Shaping a minibinder against a cupin domain protein

The target is a cupin domain-containing protein from Pseudomonadota, and the sequence used here may represent just one domain of it. The site considered lies mostly in loops and mixes charged, polar and nonpolar side chains.

Target sequence: MSDPNIGQERPSSDFAVSSRKIVAEGKDVQVKEFLLGPGEEVPWHHHTEVFDVFYCLEGRLHVQCAEVWSGEARATVELGVGQSLKLEPGTAHRPFNPSARERCRFLLVQGIGEYDWIRYEPRTRSD

The starting design is a helical minibinder of 87 residues: GKKKYSKYSKKTKAAWANFFKAMKALKKRYRKVKKSGLSPEQKAKELKRLRRQLTVAEKYFADKFKNKKDKATFARVIKSMRKLLSQ

Computed backbone of the complex, before any changes:
């Protein structure tokens, strides 16, 4: 079975996270643990089938969201320890560590279905 | 904005605009895939991805149209798009 990071479409070796590892894996579900150092992020993206569930374990995780089909931005969701957020296909997102000094650790539960990773370009009017 | 209309609120008009923009984008990507030099296997993979995106769009827009006529129009467009993306 291939490593999901190896099997990612155009895997983003361009974004920096302190660590990312698979904690558990089924046929169409993965649980990953992410460690985001200060200011680190997972770049804006969305999925066509799998959902994402974020569970904050340490520090704070902020998740920017946008509706893929309308381009409508949503309020950033702020997760403290023990809080979670589920995102369905159709919501693009950018999880990031808002702290300049503290690390952030979270679990990501991804499934059910076929994994893909589609870069999302948020639309802004300031440009 | 337009003043409020009993049939189409400002939100409903925006939903139709976004819906047809999304369908046009899917059609454009379909045409690019069909005209590409990709292998038959890669074309099938890309078409499957487009069908998934259509399903996500359908789910997102399904509750944006309230009256029977709009729902019927929505369903007809989705059916036509699914047929197209299955070629």
């Amino acid at each position: 079975m291939s490593d999901p990071n190896i099997g990612q479409e155009r895997p983003s070796s361009d974004f920096a996270v302190s660590s990312r590892k698979i904690v558990a894996e089924g046929k169409d579900v993965q649980v990953k643990e992410f460690l985001l150092g200060p200011g680190e992020e997972v770049p804006w993206h969305h999925h066509t089938e799998v959902f994402d569930v974020f569970y904050c374990l340490e520090g704070r995780l902020h998740v920017q969201c946008a509706e893929v089909w309308s381009g409508e931005a949503r309020a950033t969701v702020e997760l403290g320890v023990g809080q979670s957020l589920k995102l369905e296909p159709g919501t693009a997102h950018r999880p990031f560590n808002p702290s300049a000094r503290e690390r952030c650790r979270f679990l990501l539960v991804q499934g059910i279905g076929e994994y893909d990773w589609i870069r999302y370009e948020p639309r802004t009017r300031s440009d | 904005g337009k003043k409020k209309y009993s049939k189409y609120s400002k939100k409903t008009k925006a939903a139709w605009a976004n819906f047809f923009k999304a369908m046009k984008a899917l059609k454009k990507r379909y045409r690019k895939v069909k005209k590409s030099g990709l292998s038959p296997e890669q074309k099938a993979k890309e078409l499957k991805r487009l069908r998934r995106q259509l399903t996500v769009a359908e789910k997102y827009f399904a509750d944006k149209f309230k009256n029977k006529k709009d729902k019927a129009t929505f369903a007809r467009v989705i059916k036509s798009m699914r047929k197209l993306l299955s070629q």

All structures and binding outcomes here come from prediction, and none has been measured. Each variant is made from the best design so far, called the baseline, and is compared with it. Mutations always refer to the binder. The first baseline is the starting design, which has no reliable placement on the target.

The first variant, R52K+Y60D, changes two residues of helix 2 whose contacts are unknown. In a word, the prediction is worse. The variant also lacks a reliable placement, so the effect of exchanging a ring for an acid cannot be traced to any contact.

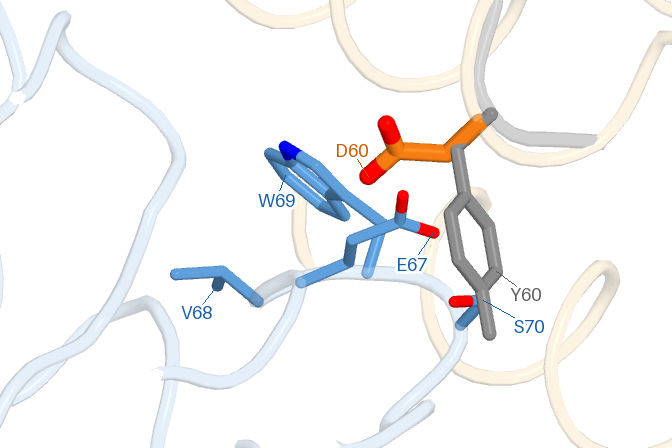
Y60D near target E67, W69 and S70, with the old binder laid onto the new pose, the old side chain gray, the new one orange and target residues blue. The close-ups each come from a single predicted structure, whose polar contacts are dashed; the text follows the consensus of the predictions, so the two can differ.

K21S+F61M removes a charge from helix 1 and a ring from helix 2, neither with a known partner. The binder is predicted to be looser than the baseline. Its position remains uncertain, and neither mutation can be singled out.

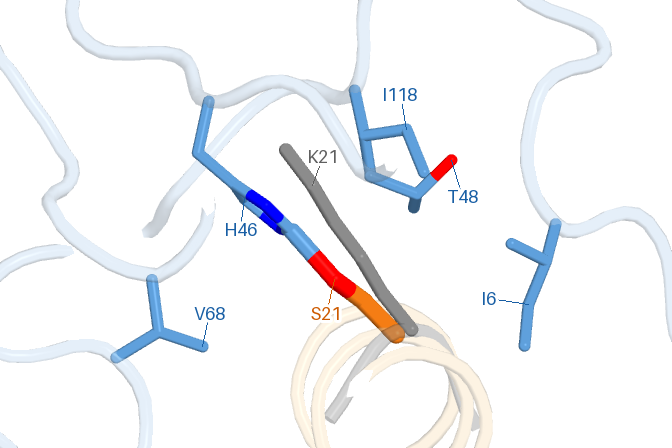
K21S with target I6, H46 and T48, the old binder laid onto the new pose.

Q53N+A57L+K59F shortens an amide and adds two bulky nonpolar groups to helix 2. Together these mutations lower the predicted affinity. The added hydrophobic surface brings no defined interface with it.

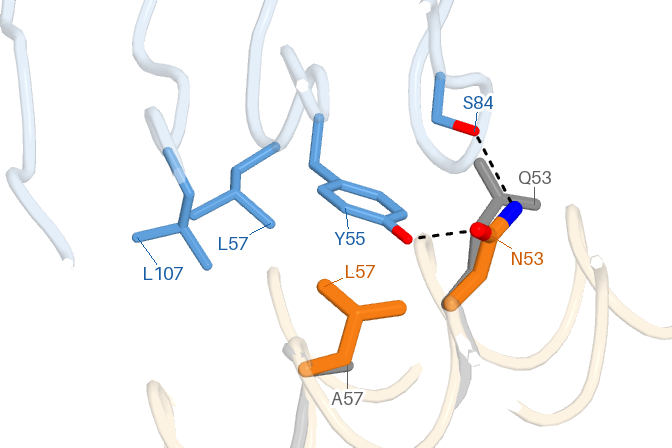
Q53N+A57L with target Y55, L57, S84 and L107, the old binder laid onto the new pose.

K21R+A57P+Y60L swaps one basic residue for another in helix 1 and puts proline and leucine into helix 2. Once these mutations are made, the modelled interaction is weakened. Proline lacks the backbone NH needed for helical hydrogen bonding and may contribute, but there are no dependable contacts to examine.

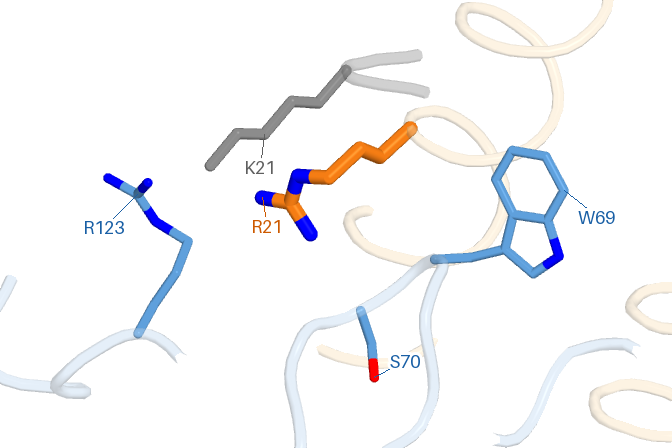
K21R with target W69, S70 and R123.

R52M replaces an arginine of helix 2 with a flexible, uncharged side chain. Predicted affinity is diminished relative to the baseline. The lost charge may matter, although neither design is placed well enough to show how.

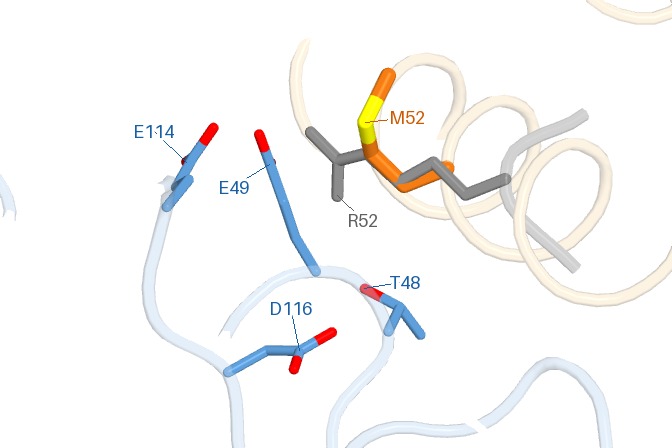
R52M with target T48, E49, E114 and D116.

N18H exchanges a small amide in helix 1 for an imidazole ring. The computed result, put briefly, is worse. The binding arrangement stays unresolved and offers no explanation.

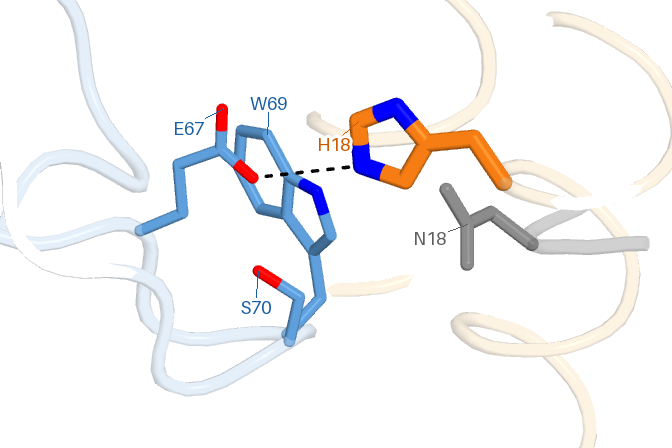
N18H with target E67, W69 and S70.

A57M extends a methyl group on helix 2 into a long nonpolar side chain. This binder is expected to hold the target more loosely than the baseline does. Extra bulk may be unwelcome here, though no contacts can be assigned.

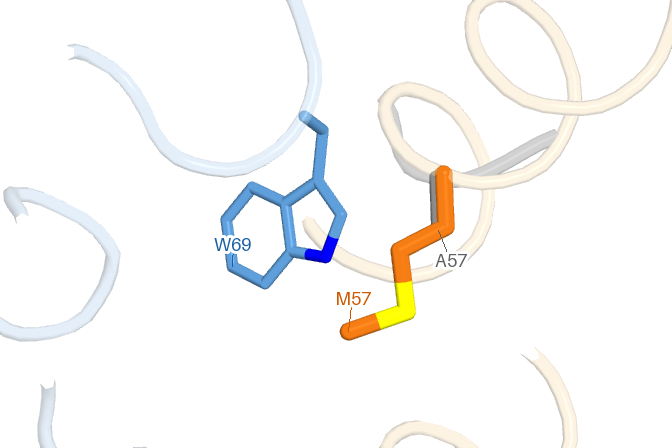
A57M with target W69, the old binder laid onto the new pose.

N18P+V56I+A57T places proline in helix 1 and changes two neighbors in helix 2. The effect is to reduce predicted affinity, again without a settled pose. Proline and threonine both favor helices less than the residues they replace, which could be part of the cost.

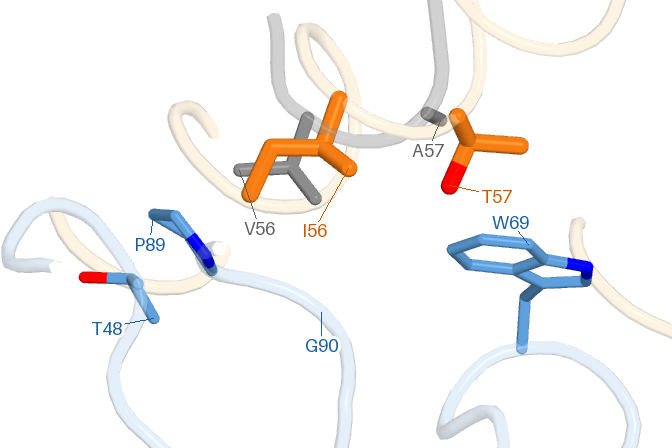
V56I+A57T with target T48, W69, P89 and G90.

K21S+A57W+Y60Q removes a charge from helix 1, while helix 2 gains one aromatic residue and loses another. With these mutations in place, the predicted interaction is undermined. No credible complex emerges to show why.

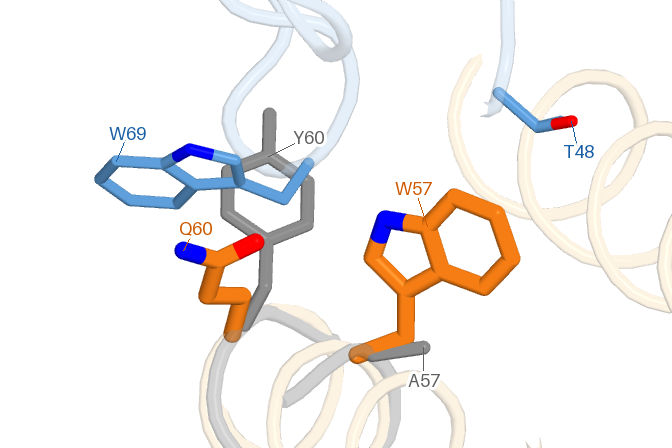
A57W+Y60Q with target T48 and W69, the old binder laid onto the new pose.

F61M, now made alone, replaces a rigid ring in helix 2 with a flexible chain. Computed affinity falls below that of the baseline. The pose is still uncertain, so the phenylalanine could be serving either the binder's fold or its association with the target.

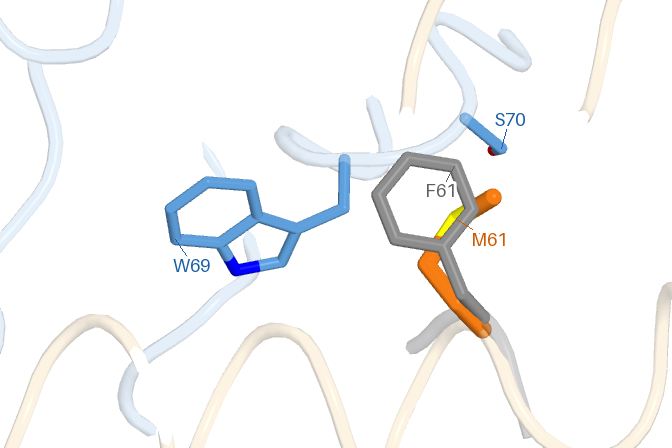
F61M with target W69 and S70, the old binder laid onto the new pose.

A22V+L26D+R52Q enlarges an alanine and introduces an acid in helix 1, and removes a charge from helix 2. In short, the prediction is worse, and the starting design remains the baseline. Aspartate in place of leucine might disturb helix packing, but the variant has no trustworthy interface to inspect.

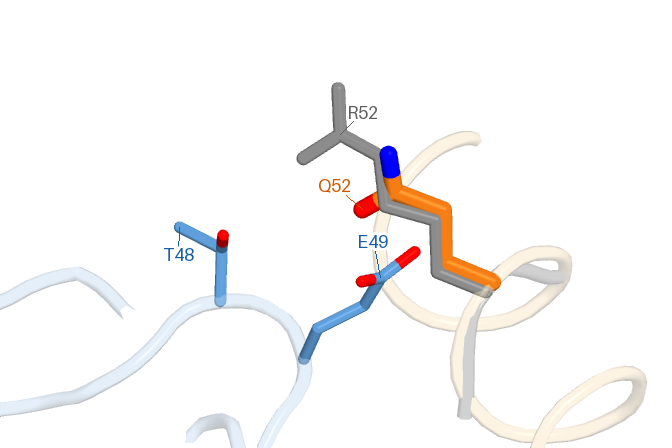
R52Q with target T48 and E49, the old binder laid onto the new pose.

V56L replaces a valine of helix 2, which has no assigned contacts, with a side chain one carbon larger. The binder is predicted to be far tighter than the baseline, and V56L is carried forward. The complex now has a defined pose, in which binder L56 rests against target T48, W69 and P89. Leucine branches farther from the backbone than valine and suits a helix better, so it plausibly reaches this largely nonpolar patch while steadying helix 2. Isoleucine brought no such gain, but it was tried only alongside two other mutations.

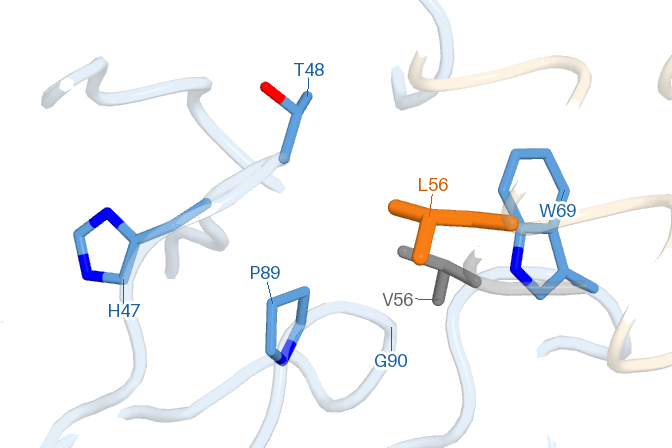
V56L with target H47, T48, W69, P89 and G90.

N18I+R29M+K48A alters three contacting residues. In the baseline, binder N18 lies against target S70, binder R29 against target G7 and Q8, and binder K48 forms a salt bridge with target E114. The predicted outcome, in one word, is worse. The isoleucine only grazes target W69 and S70, the methionine hardly reaches target I6 and G7, and the alanine has no lasting contact. Binder R52 also trades its salt bridge to target E114 for simple packing, while binder Q53 gains contact with target I6 and binder K21 is no longer close to target R123. Losing both ion pairs to one glutamate is a likely cost, though the three mutations cannot be separated.

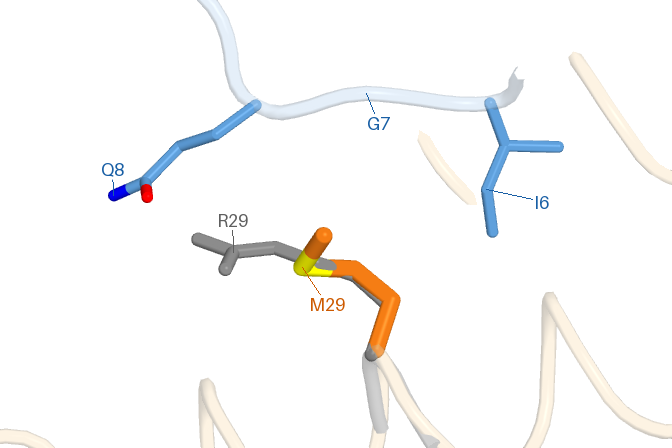
R29M with target I6, G7 and Q8.

R49Q changes an arginine of helix 2 that lies against target E9, T48 and D116. Modelled binding is looser than in the baseline. The glutamine forms a hydrogen bond to target D116 and touches target I118, but the contacts with target E9 and T48 are gone. One reading is that the new hydrogen bond does not repay the cost of drawing a polar group out of water and giving up those contacts.

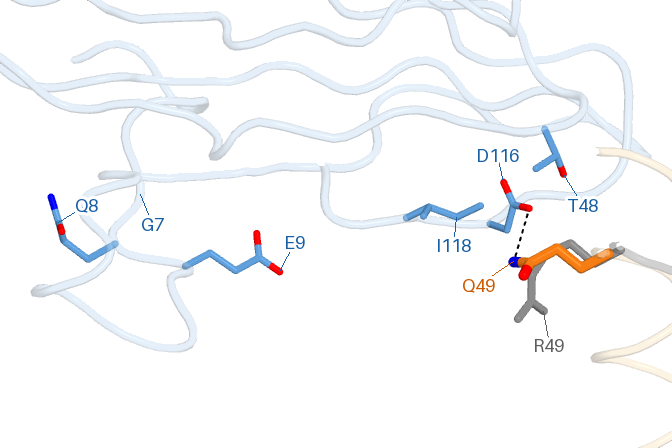
R49Q with target E9, T48, D116 and I118.

K21R+F74A changes a lysine of helix 1 that sits near the like charge of target R123, and a phenylalanine of helix 3 with no persistent target contact. The pair raises predicted affinity and becomes part of the baseline. Binder R21 now packs against target R123, binder N18 gains a hydrogen bond to the same residue, and binder A74 stays out of the interface. Flat guanidinium groups can stack despite their shared charge, which may make arginine the better neighbor. An indirect effect of F74A is also possible, and K21R did not yield a gain in its earlier combination with A57P+Y60L.

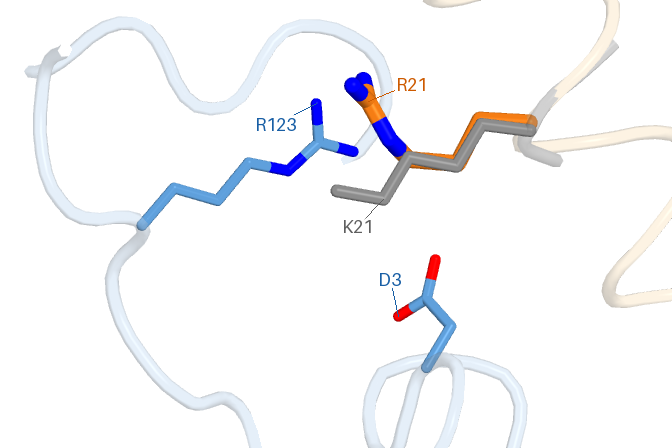
K21R with target D3 and R123.

R52K+A57H acts on helix 2, where the arginine contacts target T48 and forms a salt bridge with target E49, and the alanine sits against target W69. Once both mutations are made, the predicted interaction is severely undermined. The binder can no longer be placed with confidence. Histidine may crowd the tryptophan, and lysine may not reproduce the broad hydrogen-bonding edge of arginine. Both readings agree with the earlier variants at these positions, but neither is isolated here.

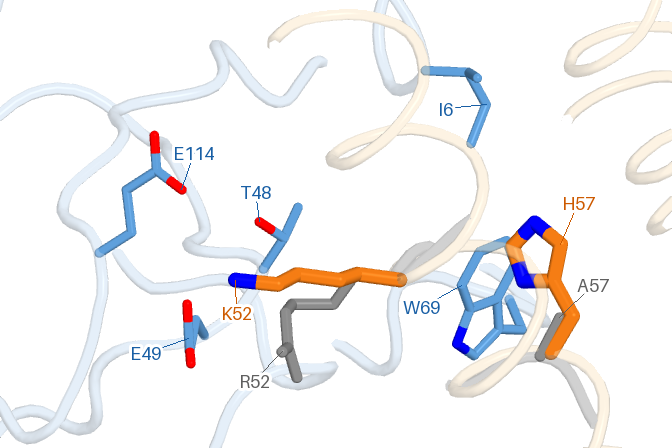
R52K+A57H with target T48, E49, W69 and E114, the variant laid onto the earlier design's pose.

A14K+R49V+Q53L changes an alanine of helix 1 that has no stable target contact, along with two residues of helix 2. Binder R49 forms a salt bridge with target E9 and touches target T48, D116 and I118, while binder Q53 meets target I6 and T48. Predicted affinity is improved over the baseline, and all three mutations are kept. Binder L53 packs against target T48 and W69, whereas binder V49 only brushes target T48, D116 and I118. Binder K14 finds no steady partner, and binder A25 loses contact with target D3. A second leucine on the tryptophan may outweigh the lost salt bridge, and valine, unlike the earlier glutamine, has no polar group to desolvate. The gain nevertheless belongs to the set as a whole.

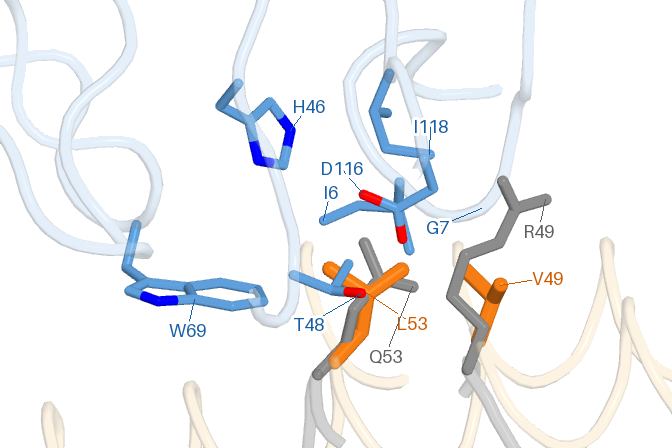
R49V+Q53L with target I6, T48, W69, D116 and I118.

In R21I+E46K+L53A, the original arginine rests on target D3 and R123, the glutamate lies near the like charge of target E9, and the leucine covers target T48 and W69. Summed up, the prediction is far worse. Binder I21 contacts target M1 and P4 instead, binder A53 makes only glancing contact with target I6, T48 and W69, and binder R52 loses its packing against target T48. Binder K46 does form a salt bridge with target E9, but that ion pair apparently cannot make up for the packing lost elsewhere.

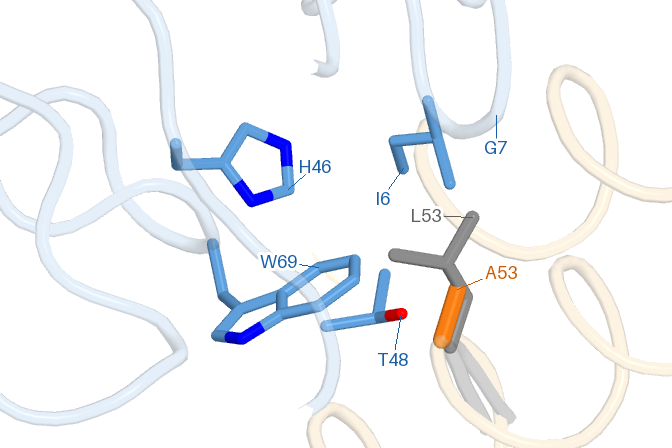
L53A with target I6, T48 and W69.

N18Q adds one methylene to an asparagine of helix 1 that touches target W69 and forms a hydrogen bond with target R123. Predicted affinity is reduced, and the baseline stands. The glutamine lies against target S70 in place of both former partners, and binder R21 stops packing against target R123. Since the amide is conserved, the likely cause is length, with the shorter side chain placing it better.

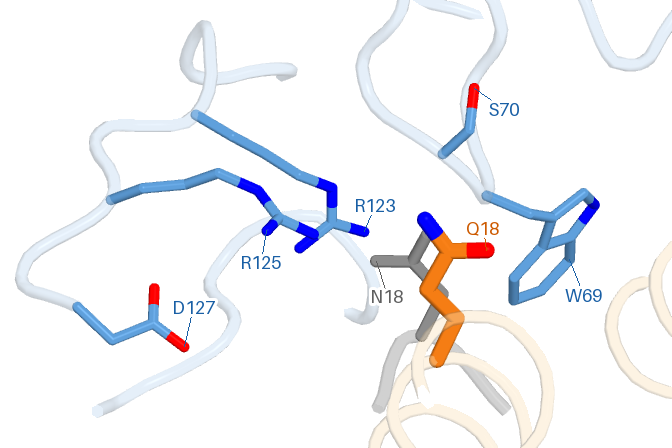
N18Q with target W69, S70 and R123.

The best design overall carries A14K+K21R+R49V+Q53L+V56L+F74A. It is predicted to bind far better than the starting design, through a confidently modelled interface.

Final sequence: GKKKYSKYSKKTKKAWANFFRAMKALKKRYRKVKKSGLSPEQKAKELKVLRRLLTLAEKYFADKFKNKKDKATAARVIKSMRKLLSQ

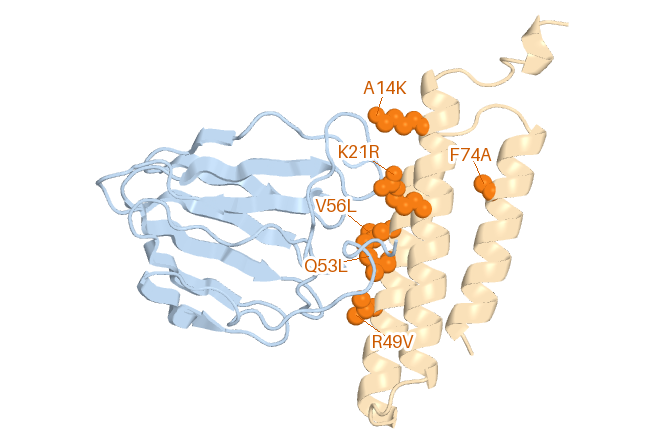
The whole final complex, with the target pale blue, the binder pale orange and side chains that differ from the start as orange spheres.

The predictions favor a binder that surrounds target W69 and the adjoining T48 and P89 with well-fitted nonpolar side chains. Leucine at binder position 56 has the clearest support, since it produces a large gain by itself. Leucine at position 53 is also favored, though only on the evidence of combined mutations. Binder A22, A57, Y60 and F61 complete the nonpolar enclosure of the tryptophan. Every variant that replaces the small residue at 57 or either ring fares worse, although most were tried before a pose was defined.

Around this center, the predictions favor positive charges facing the target's acids: binder R52 with target E49 and E114, binder K48 with target E114, and binder K45 with target E9, the last untested by mutation. On helix 1, they favor a short amide at position 18 and, less certainly, arginine at 21, both engaging target R123. Binder A25, L26 and R29 lie along target I6 and G7. The changes to avoid, on this computed evidence, are proline within the helices, bulk at binder position 57, replacement of binder N18 or R52, and giving up close packing around target W69 in exchange for an outlying salt bridge.